Side-chain replacements in an antibody Fv against a ribosomal subunit interface protein

An arginine on one strand of the target reached out to hydrogen-bond with the backbone of the starting antibody's light chain. The surrounding site, on a ribosomal subunit interface protein from the Parcubacteria group, consisted mostly of strands and was rich in glutamates. All structures and binding judgments here came from computation, and none from experiment.

Target sequence: MYYMQLTIKSTNMELLPDIKVYIEQKFGNLEKFLKRFSGKPIELQVEVGKPSQHHHKGEIFYAEANLILPGKEFRAVNNNYDLRVAIDRVREELARQIVKYKEVRIENRK

Starting Fv: VH: QVQLVQSGAEVKKPGASVKVSCKAFGYTFTKYRIHWVRQAPGQGLEWVGWIFINLGATRYAQKFQGRVTMTRDTSISTAYMELSRLRSDDTAVYYCARSLSAPPHSSIGYWGQGTMVTVSS VL: DIQMTQSPSSVSASVGDRVTIACQASQSIIVFLNWYQQRPGKAPQLLIYKASNLQSGVPSRFSGSGSGTDFTLTINSLQPEDFATYYCQQGVSDPFTFGGGTKLEIK

Predicted structure:
Amino acid sequence: MYYMQLTIKSTNMELLPDIKVYIEQKFGNLEKFLKRFSGKPIELQVEVGKPSQHHHKGEIFYAEANLILPGKEFRAVNNNYDLRVAIDRVREELARQIVKYKEVRIENRK
Amino acid sequence: QVQLVQSGAEVKKPGASVKVSCKAFGYTFTKYRIHWVRQAPGQGLEWVGWIFINLGATRYAQKFQGRVTMTRDTSISTAYMELSRLRSDDTAVYYCARSLSAPPHSSIGYWGQGTMVTVSS
Amino acid sequence: DIQMTQSPSSVSASVGDRVTIACQASQSIIVFLNWYQQRPGKAPQLLIYKASNLQSGVPSRFSGSGSGTDFTLTINSLQPEDFATYYCQQGVSDPFTFGGGTKLEIK
């Protein structure tokens, strides 16, 4: 069992309960990649937002996530006109980074 | 209110090391990153690296990798930057600075007063 | 590394003028651009974060705009205390690089 602290922040928008639950579910699925860090402190920090009160064509929402382990952090950012797509892309990028990190560690143990 | 107070100016010879301290006030020290940014006389700003205080996780700009170490002591709310094998072109004001918010932003919100490090023979 | 190019490198203007400062990134940084003001002999101070968000306590005569690679800082109705050097910084990937600075001199 590992210790994980999830923090969710919004900027220039309201963090509605359905989006909060969506973030919790989407990033909760990263736990399967983190089982090798069981018993170690982990922080997952997520922000969603709008860039400003002024809209840009095709860019309405951004998402950022930082997954922090002892001695290592993973970070991803993305944007989309659909907030849930931005969240999905950030989560996918973090997953890729975690998998790549595990592959390097396996090779170094050989 | 957020305040970062840095140690005093240092004069070092080439090949030596320097350790600059940064004491934090007015916020929960463990929840934020501390950036280190330097500025050579008459020149612009250069990012050296950061430390996430709670977990001690660090990230260094590649040009400093192997020469810089960033640490903290949470019991006295103090961050440190140590730079080794000093050269004359390391002469600069070194700033510590807290991230704007938690969760961590890349934005630097609050700056210390700076520490002049002079490297001369 | 993402290179940040500021222009102009210096500008002289009068009190009451409108000044714009440009910042260009070598690749898209979405909206992760910060602006800092540094007065002579002082530490930098954050003015604008995420391209257009005004930091608490910063006068409304400052504004930022842009996304992708092209960003601007605008100072309306320039005041004597705005004499300073201004830096942009990208916040997408490390090293979190700064622009070269724009020195603003008040006539």
């Amino acid at each position: 069992m590992y210790y994980m602290q999830l923090t969710i922040k919004s900027t220039n928008m309201e963090l509605l309960p359905d989006i909060k639950v969506y973030i919790e579910q989407k990033f909760g699925n990263l736990e399967k990649f983190l089982k090798r860090f069981s018993g170690k402190p982990i922080e997952l920090q997520v922000e969603v937002g709008k860039p400003s009160q002024h809209h840009h064509k095709g860019e309405i929402f951004y998402a950022e996530a930082n997954l922090i382990l002892p001695g290592k952090e993973f970070r991803a950012v993305n944007n989309n006109y659909d907030l849930r797509v931005a969240i999905d892309r950030v989560r996918e990028e973090l997953a890729r980074q975690i998998v790549k990190y595990k592959e390097v560690r396996i090779e170094n143990r050989k | 209110q957020v305040q970062l107070v840095q140690s005093g100016a240092e004069v070092k010879k080439p090949g030596a090391s320097v350790k600059v301290s940064c004491k934090a006030f007015g916020y929960t020290f463990t929840k934020y990153r501390i950036h280190w940014v330097r500025q050579a006389p008459g020149q612009g700003l250069e990012w050296v690296g950061w430390i996430f205080i709670n977990l001690g996780a660090t990230r260094y700009a590649q040009k400093f990798q192997g020469r810089v170490t960033m640490t903290r002591d949470t019991s006295i709310s103090t961050a440190y930057m140590e730079l080794s094998r000093l050269r004359s072109d390391d002469t600069a004001v070194y700033y510590c600075a807290r991230s704007l918010s938690a969760p961590p932003h890349s934005s630097i919100g609050y700056w210390g007063q700076g520490t002049m490090v002079t490297v001369s023979s | 590394d993402i290179q940040m190019t500021q222009s102009p490198s210096s500008v002289s203007a009068s009190v009451g003028d409108r000044v714009t400062i440009a910042c260009q990134a070598s690749q898209s940084i979405i909206v992760f651009l910060n602006w800092y003001q540094q007065r002579p002999g002082k530490a930098p101070q954050l003015l604008i974060y995420k391209a257009s968000n005004l930091q608490s306590g910063v006068p409304s005569r400052f504004s930022g705009s842009g996304s992708g690679t092209d960003f601007t800082l605008t100072i309306n109705s320039l005041q004597p205390e705005d004499f300073a050097t201004y830096y942009c910084q990208q916040g997408v990937s490390d090293p979190f690089t700064f622009g070269g600075g724009t020195k603003l001199e008040i006539k």

Binder residues carry H: or L: for the heavy or light chain, and target residues have no prefix. Numbering is sequential along each chain, following no antibody scheme. Each round was compared with the parent sequence, the best design up to that point, and only favored replacements were carried forward.

Round 1 tested H:Pro104Leu in CDR-H3, where the proline rested against Gln45. The calculation had no clear preference, and the parent sequence stood. Leucine reached Glu47 as well as Gln45, but extra hydrocarbon against these polar side chains probably offered little.

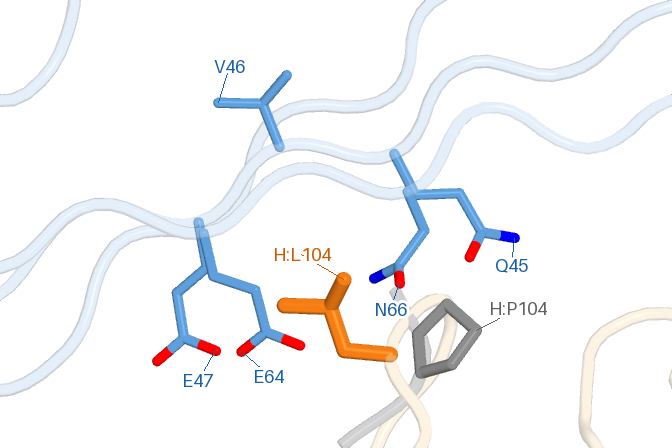
H:Pro104Leu near Gln45 and Glu47, with the old side chain gray, the new one orange and target residues blue. Here and below, any dashes link polar atoms that lie close in one sampled model; a bond that most other predictions lack is treated as absent in the text.

Round 2 made L:Lys50His + L:Ser93Pro. The CDR-L2 lysine formed a salt bridge with Glu47 and lay against Tyr62, while the CDR-L3 serine grazed Arg75. The pair was disfavored by the calculation. No reliable binding geometry emerged, so either the lost charge or a constrained CDR-L3 backbone could have been responsible.

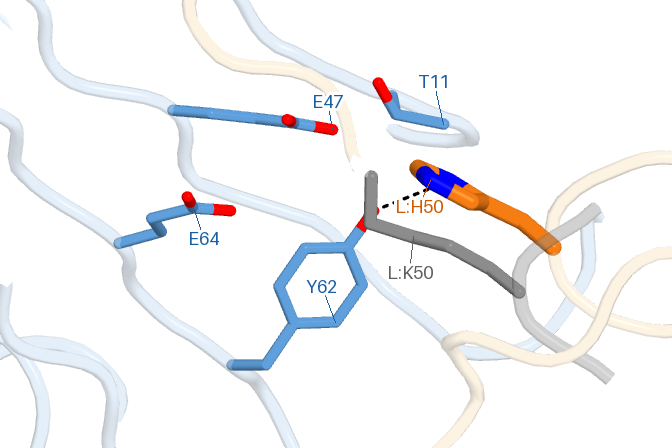
L:Lys50His with Glu47, Tyr62 and Glu64.

In round 3, L:Val31Trp + L:Ser93Glu replaced a CDR-L1 valine touching Pro51 and Tyr62, along with the serine beside Arg75. This variant was inferior by the score and could not be placed with confidence. Tryptophan may have been too bulky, although its effect was not separated from that of the glutamate.

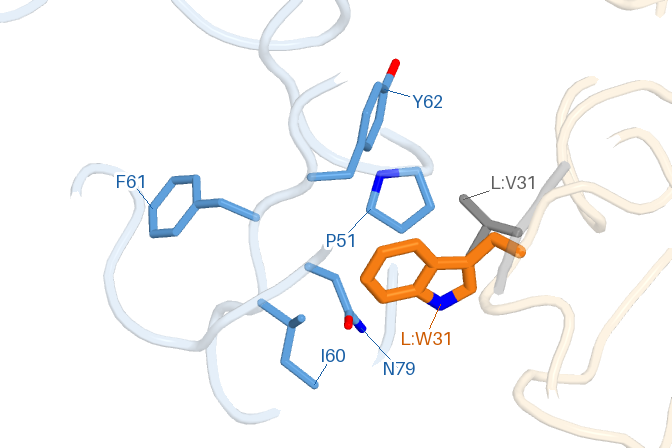
L:Val31Trp with Pro51, Ile60 and Tyr62.

Round 4 introduced H:Leu55Phe at a CDR-H2 position contacting Pro41 and Ile68. The score was essentially unchanged. The ring kept Ile68 and traded Pro41 for Leu69 and Pro70, apparently exchanging one nonpolar patch for a comparable one.

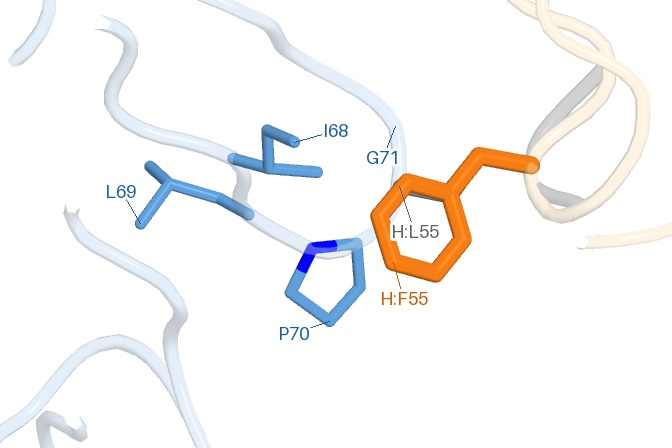
H:Leu55Phe near Ile68, Leu69 and Pro70, with the old binder overlaid on the new pose.

Round 5 combined H:His105Trp + L:Lys50Asn, replacing a CDR-H3 histidine that brushed Lys9 and Glu47, and the lysine paired with Glu47. The calculation disfavored the combination and gave no dependable pose. As in round 2, losing the lysine was a plausible cause, but so was crowding by the tryptophan.

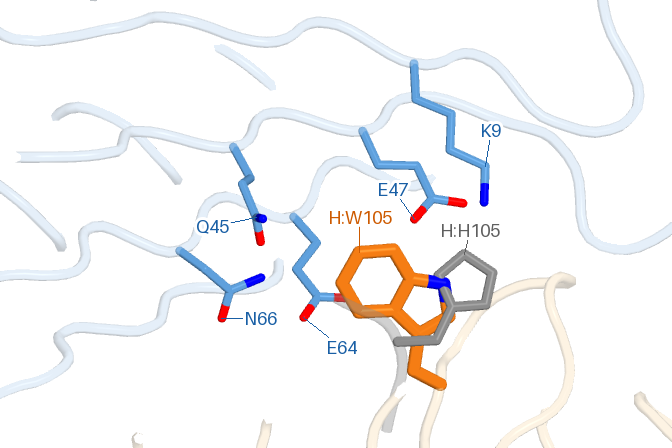
H:His105Trp with Lys9, Glu47 and Glu64.

Round 6 changed the same lightly engaged histidine alone, as H:His105Pro. It was superior by the score and entered the parent sequence. Proline made only glancing contact with Glu64 and Asn66, but its neighbor H:Pro104 now settled against Glu47 and Glu64. The benefit therefore probably came from the shape of the loop.

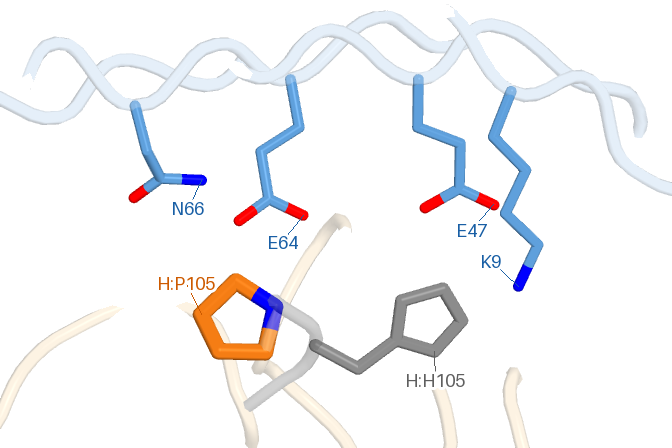
H:His105Pro with Lys9, Glu47, Glu64 and Asn66.

H:Arg33Tyr, in round 7, replaced a CDR-H1 arginine that hydrogen-bonded to Gln45 and formed a salt bridge with Glu73. It was disfavored by the calculation, and the modelled complex was uncertain. A rigid, neutral ring presumably could not reproduce the arginine's long, flexible polar reach.

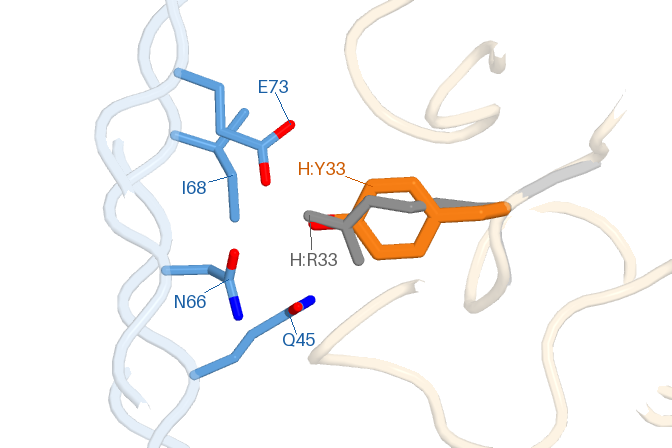
H:Arg33Tyr overlaid on the earlier design's pose, near Gln45 and Glu73.

Round 8 tested L:Phe32Asn + L:Lys50Phe. The CDR-L1 phenylalanine lay against Tyr62, Glu64 and Val77, and the lysine engaged Glu47 and Tyr62. By the score, the variant was inferior. The binder shifted, leaving the asparagine faintly touching Gln5 and the new phenylalanine Leu6, while CDR-H3 lost packing against Thr7, Gln45 and Glu64. Together, the original residues had probably anchored the light chain around Tyr62.

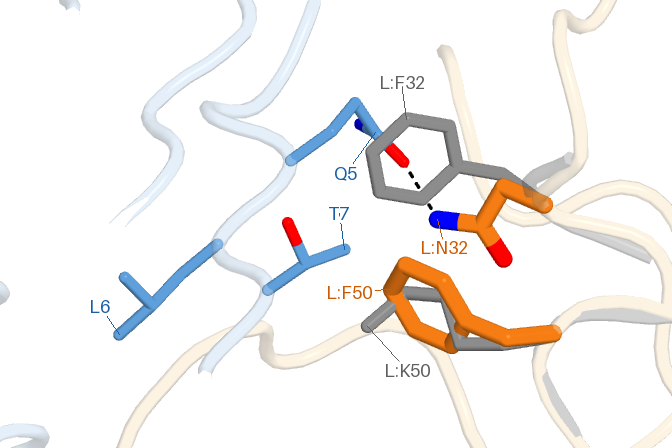
L:Phe32Asn + L:Lys50Phe near Gln5, Leu6 and Thr7, with the old binder overlaid on the new pose.

In round 9, H:Phe52Lys + L:Ser93Tyr altered a CDR-H2 ring resting on Glu43 and Ile68, and the serine near Arg75. The calculation disfavored the pair. Lysine formed a salt bridge with Glu43 and kept Ile68, while tyrosine skimmed Arg75 and Val77. Elsewhere, L:Lys50 gained a salt bridge with Glu64 and H:Arg33 lost its own with Glu73. The new charge pairs apparently did not offset the other changes, though neither replacement could be blamed alone.

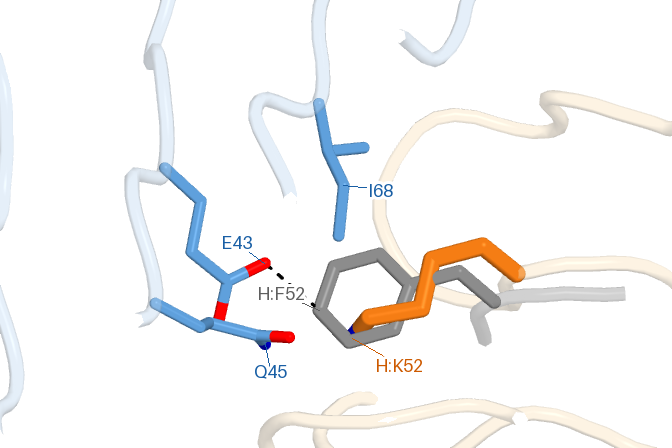
H:Phe52Lys with Glu43, Gln45 and Ile68.

Round 10 made H:Pro104Ser, where the proline sat against Glu47 and Glu64. The variant was far superior by the score and became the parent sequence. Serine hydrogen-bonded to Glu64, the H:Ala102 backbone bonded to Gln45, and H:Arg59 paired with Glu73, although CDR-H2 gave up contacts with Glu43 and Pro41. A small hydrogen-bond donor probably suited this acidic patch better than proline or leucine, and may have let the loop reseat.

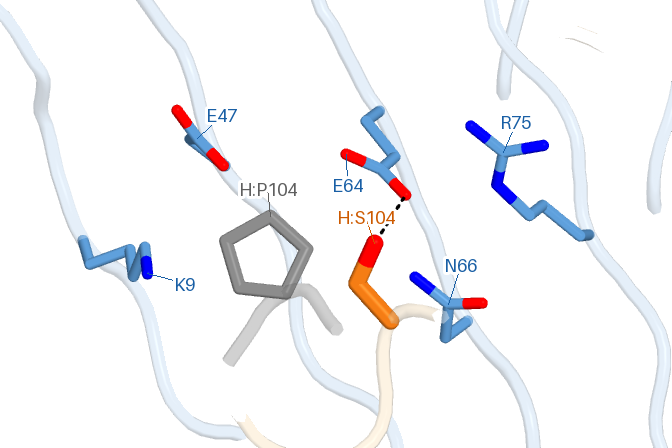
H:Pro104Ser with Glu47, Glu64 and Asn66.

Round 11, H:Ser104Thr, added a methyl group to the side chain bonded to Glu64. The calculation strongly disfavored it. That bond survived and CDR-H2 regained Glu43, but the H:Ala102 bond to Gln45, the H:Pro103 contact with Asn66 and the H:Arg33 salt bridge with Glu73 disappeared. The hydroxyl alone thus seemed insufficient, with the branched side chain probably disturbing how the loop lay.

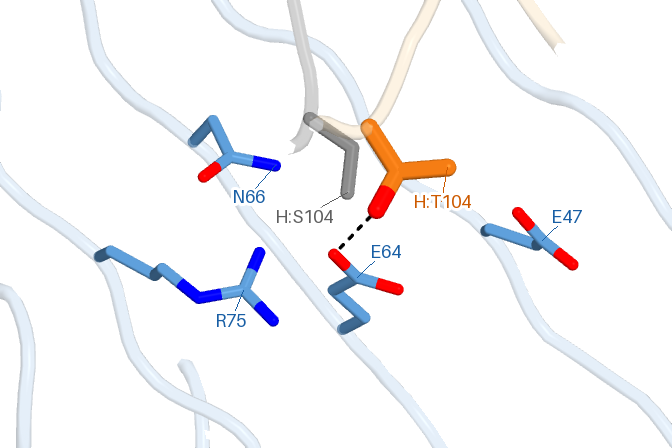
H:Ser104Thr with Glu64, Asn66 and Arg75.

Round 12 combined H:Pro103Val + L:Asp94Tyr. The proline touched Gln45, Asn66 and Ile68, whereas the CDR-L3 aspartate had no lasting partner on the target. Favored by the calculation, both replacements joined the parent sequence. Valine packed against Thr7, Lys9 and Gln45, and its backbone hydrogen-bonded to Asn66. Tyrosine bonded to Glu73 and lay along Glu73 and Arg75. The salt bridges from H:Arg33 to Glu73 and L:Lys50 to Glu64 were lost. Freeing a backbone amide and replacing an acid near Glu73 could each have helped, but neither was tested alone.

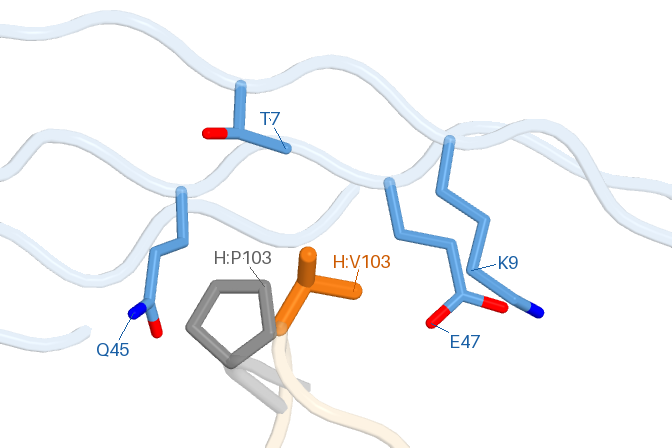
H:Pro103Val near Thr7, Lys9 and Gln45, with the old binder overlaid on the new pose.

In round 13, H:Arg33Leu + H:Phe52Lys replaced the arginine bonded to Gln45 and the ring covering Glu43 and Ile68. The result was inferior by the score. Leucine found no stable contact, lysine only brushed Glu43, Gln45 and Ile68, and L:Asn53 lost its bonds to Asn12 and Pro51. With rounds 7 and 9, this suggested that the original side chains fitted better, without apportioning the loss.

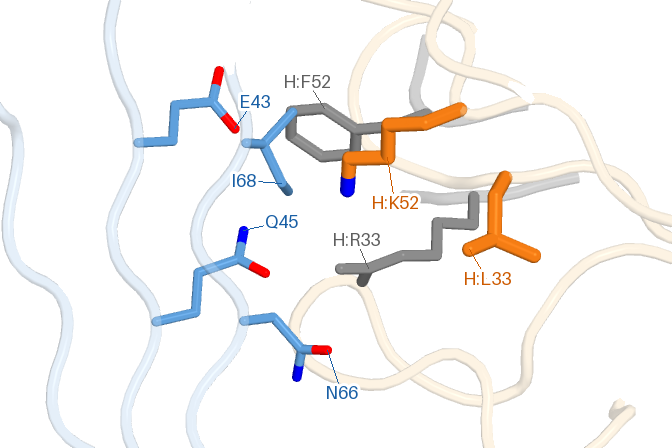
H:Arg33Leu + H:Phe52Lys with Glu43, Gln45 and Ile68.

Round 14 tested L:Val92Ala in CDR-L3, where valine touched Val77 and bonded to Arg75 through its backbone. The variant was level with the parent sequence by the score. The backbone bond persisted, and L:Ile30 took up contact with Val77, perhaps compensating for the shorter side chain.

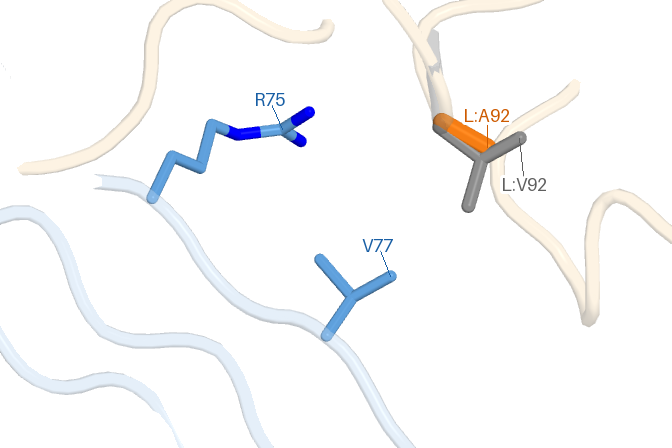
L:Val92Ala with Arg75 and Val77.

Round 15 made H:Arg59Gly + L:Val31Ile. The CDR-H2 arginine held both the side chain and backbone of Glu73, and the valine met Pro51 and Tyr62. The calculation neither favored nor disfavored the pair. Glycine made no steady contact, while isoleucine kept the valine's partners. H:Arg33 regained its salt bridge with Glu73, which may have covered the loss.

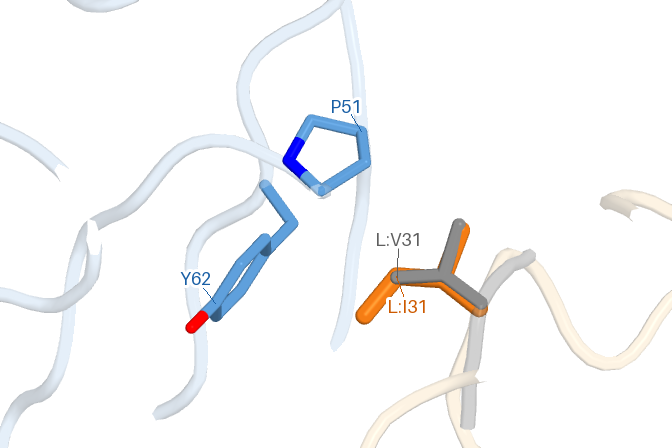
L:Val31Ile with Pro51 and Tyr62.

In round 16, H:Arg59Ser + L:Ile30Phe replaced that same partner of Glu73 and a CDR-L1 isoleucine lying against Asn78 and Asn79. The score hardly moved. Serine did not engage the target, whereas phenylalanine spread across Pro51, Ile60, Tyr62 and Asn79. Other light-chain residues lost contacts with Pro51, Tyr62 and Val77, so gains and losses may have cancelled.

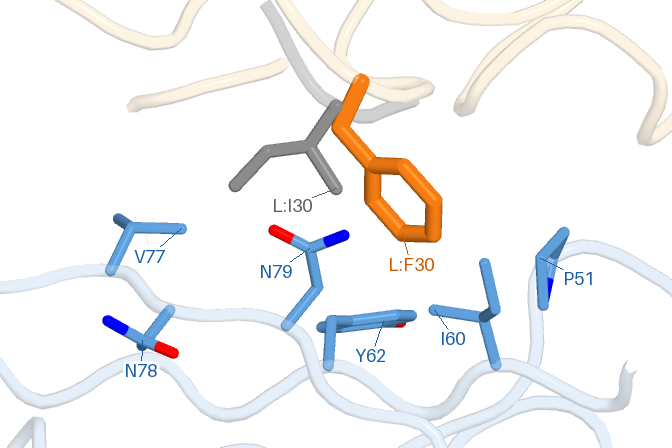
L:Ile30Phe with Pro51, Ile60, Tyr62 and Asn79.

Round 17 introduced H:Ala102Gln at a CDR-H3 residue whose backbone bonded to Gln45. The calculation rated it about equal to the parent sequence. Glutamine kept that bond and added no contact of its own, consistent with a position acting through its main chain.

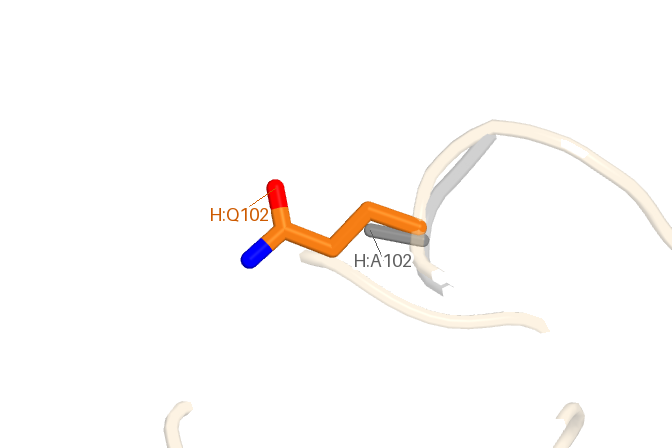
Close-up of H:Ala102Gln, with no target residue near enough to be drawn.

The best design overall was that of round 12, carrying H:Pro103Val + H:Pro104Ser + H:His105Pro + L:Asp94Tyr. It was far superior to the start by the score, and its interface was predicted with confidence.

Final Fv: VH: QVQLVQSGAEVKKPGASVKVSCKAFGYTFTKYRIHWVRQAPGQGLEWVGWIFINLGATRYAQKFQGRVTMTRDTSISTAYMELSRLRSDDTAVYYCARSLSAVSPSSIGYWGQGTMVTVSS VL: DIQMTQSPSSVSASVGDRVTIACQASQSIIVFLNWYQQRPGKAPQLLIYKASNLQSGVPSRFSGSGSGTDFTLTINSLQPEDFATYYCQQGVSYPFTFGGGTKLEIK

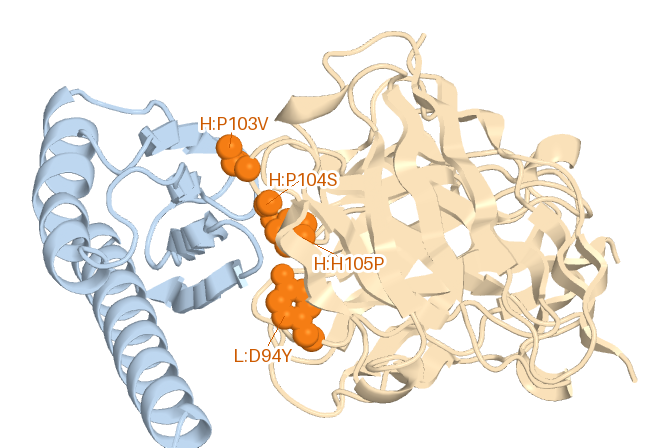
The final complex, with the target pale blue, the binder pale orange and side chains differing from the start as orange spheres.

The predictions favored a CDR-H3 fitted closely to the target's polar strands, with a small, unbranched donor, H:Ser104, facing Glu64 and H:Pro105 beside it. They also favored, as a pair, the compact nonpolar H:Val103 near Thr7, Lys9 and Gln45 and the aromatic donor L:Tyr94 at Glu73 and Arg75. Around these, the preferred designs kept the long polar H:Arg33 near Gln45, the positive L:Lys50 at Glu47, and the rings of H:Phe52 on Ile68 and L:Phe32 on Tyr62, although the last three were changed only in pairs.

The calculation tolerated the replacements tried at H:Leu55, H:Arg59, H:Ala102, L:Ile30 and L:Val92, as well as isoleucine for L:Val31, without rewarding them. It argued most strongly against threonine in place of H:Ser104, and also against variants that removed the supporting charges and rings or included tryptophan in place of L:Val31 or H:His105.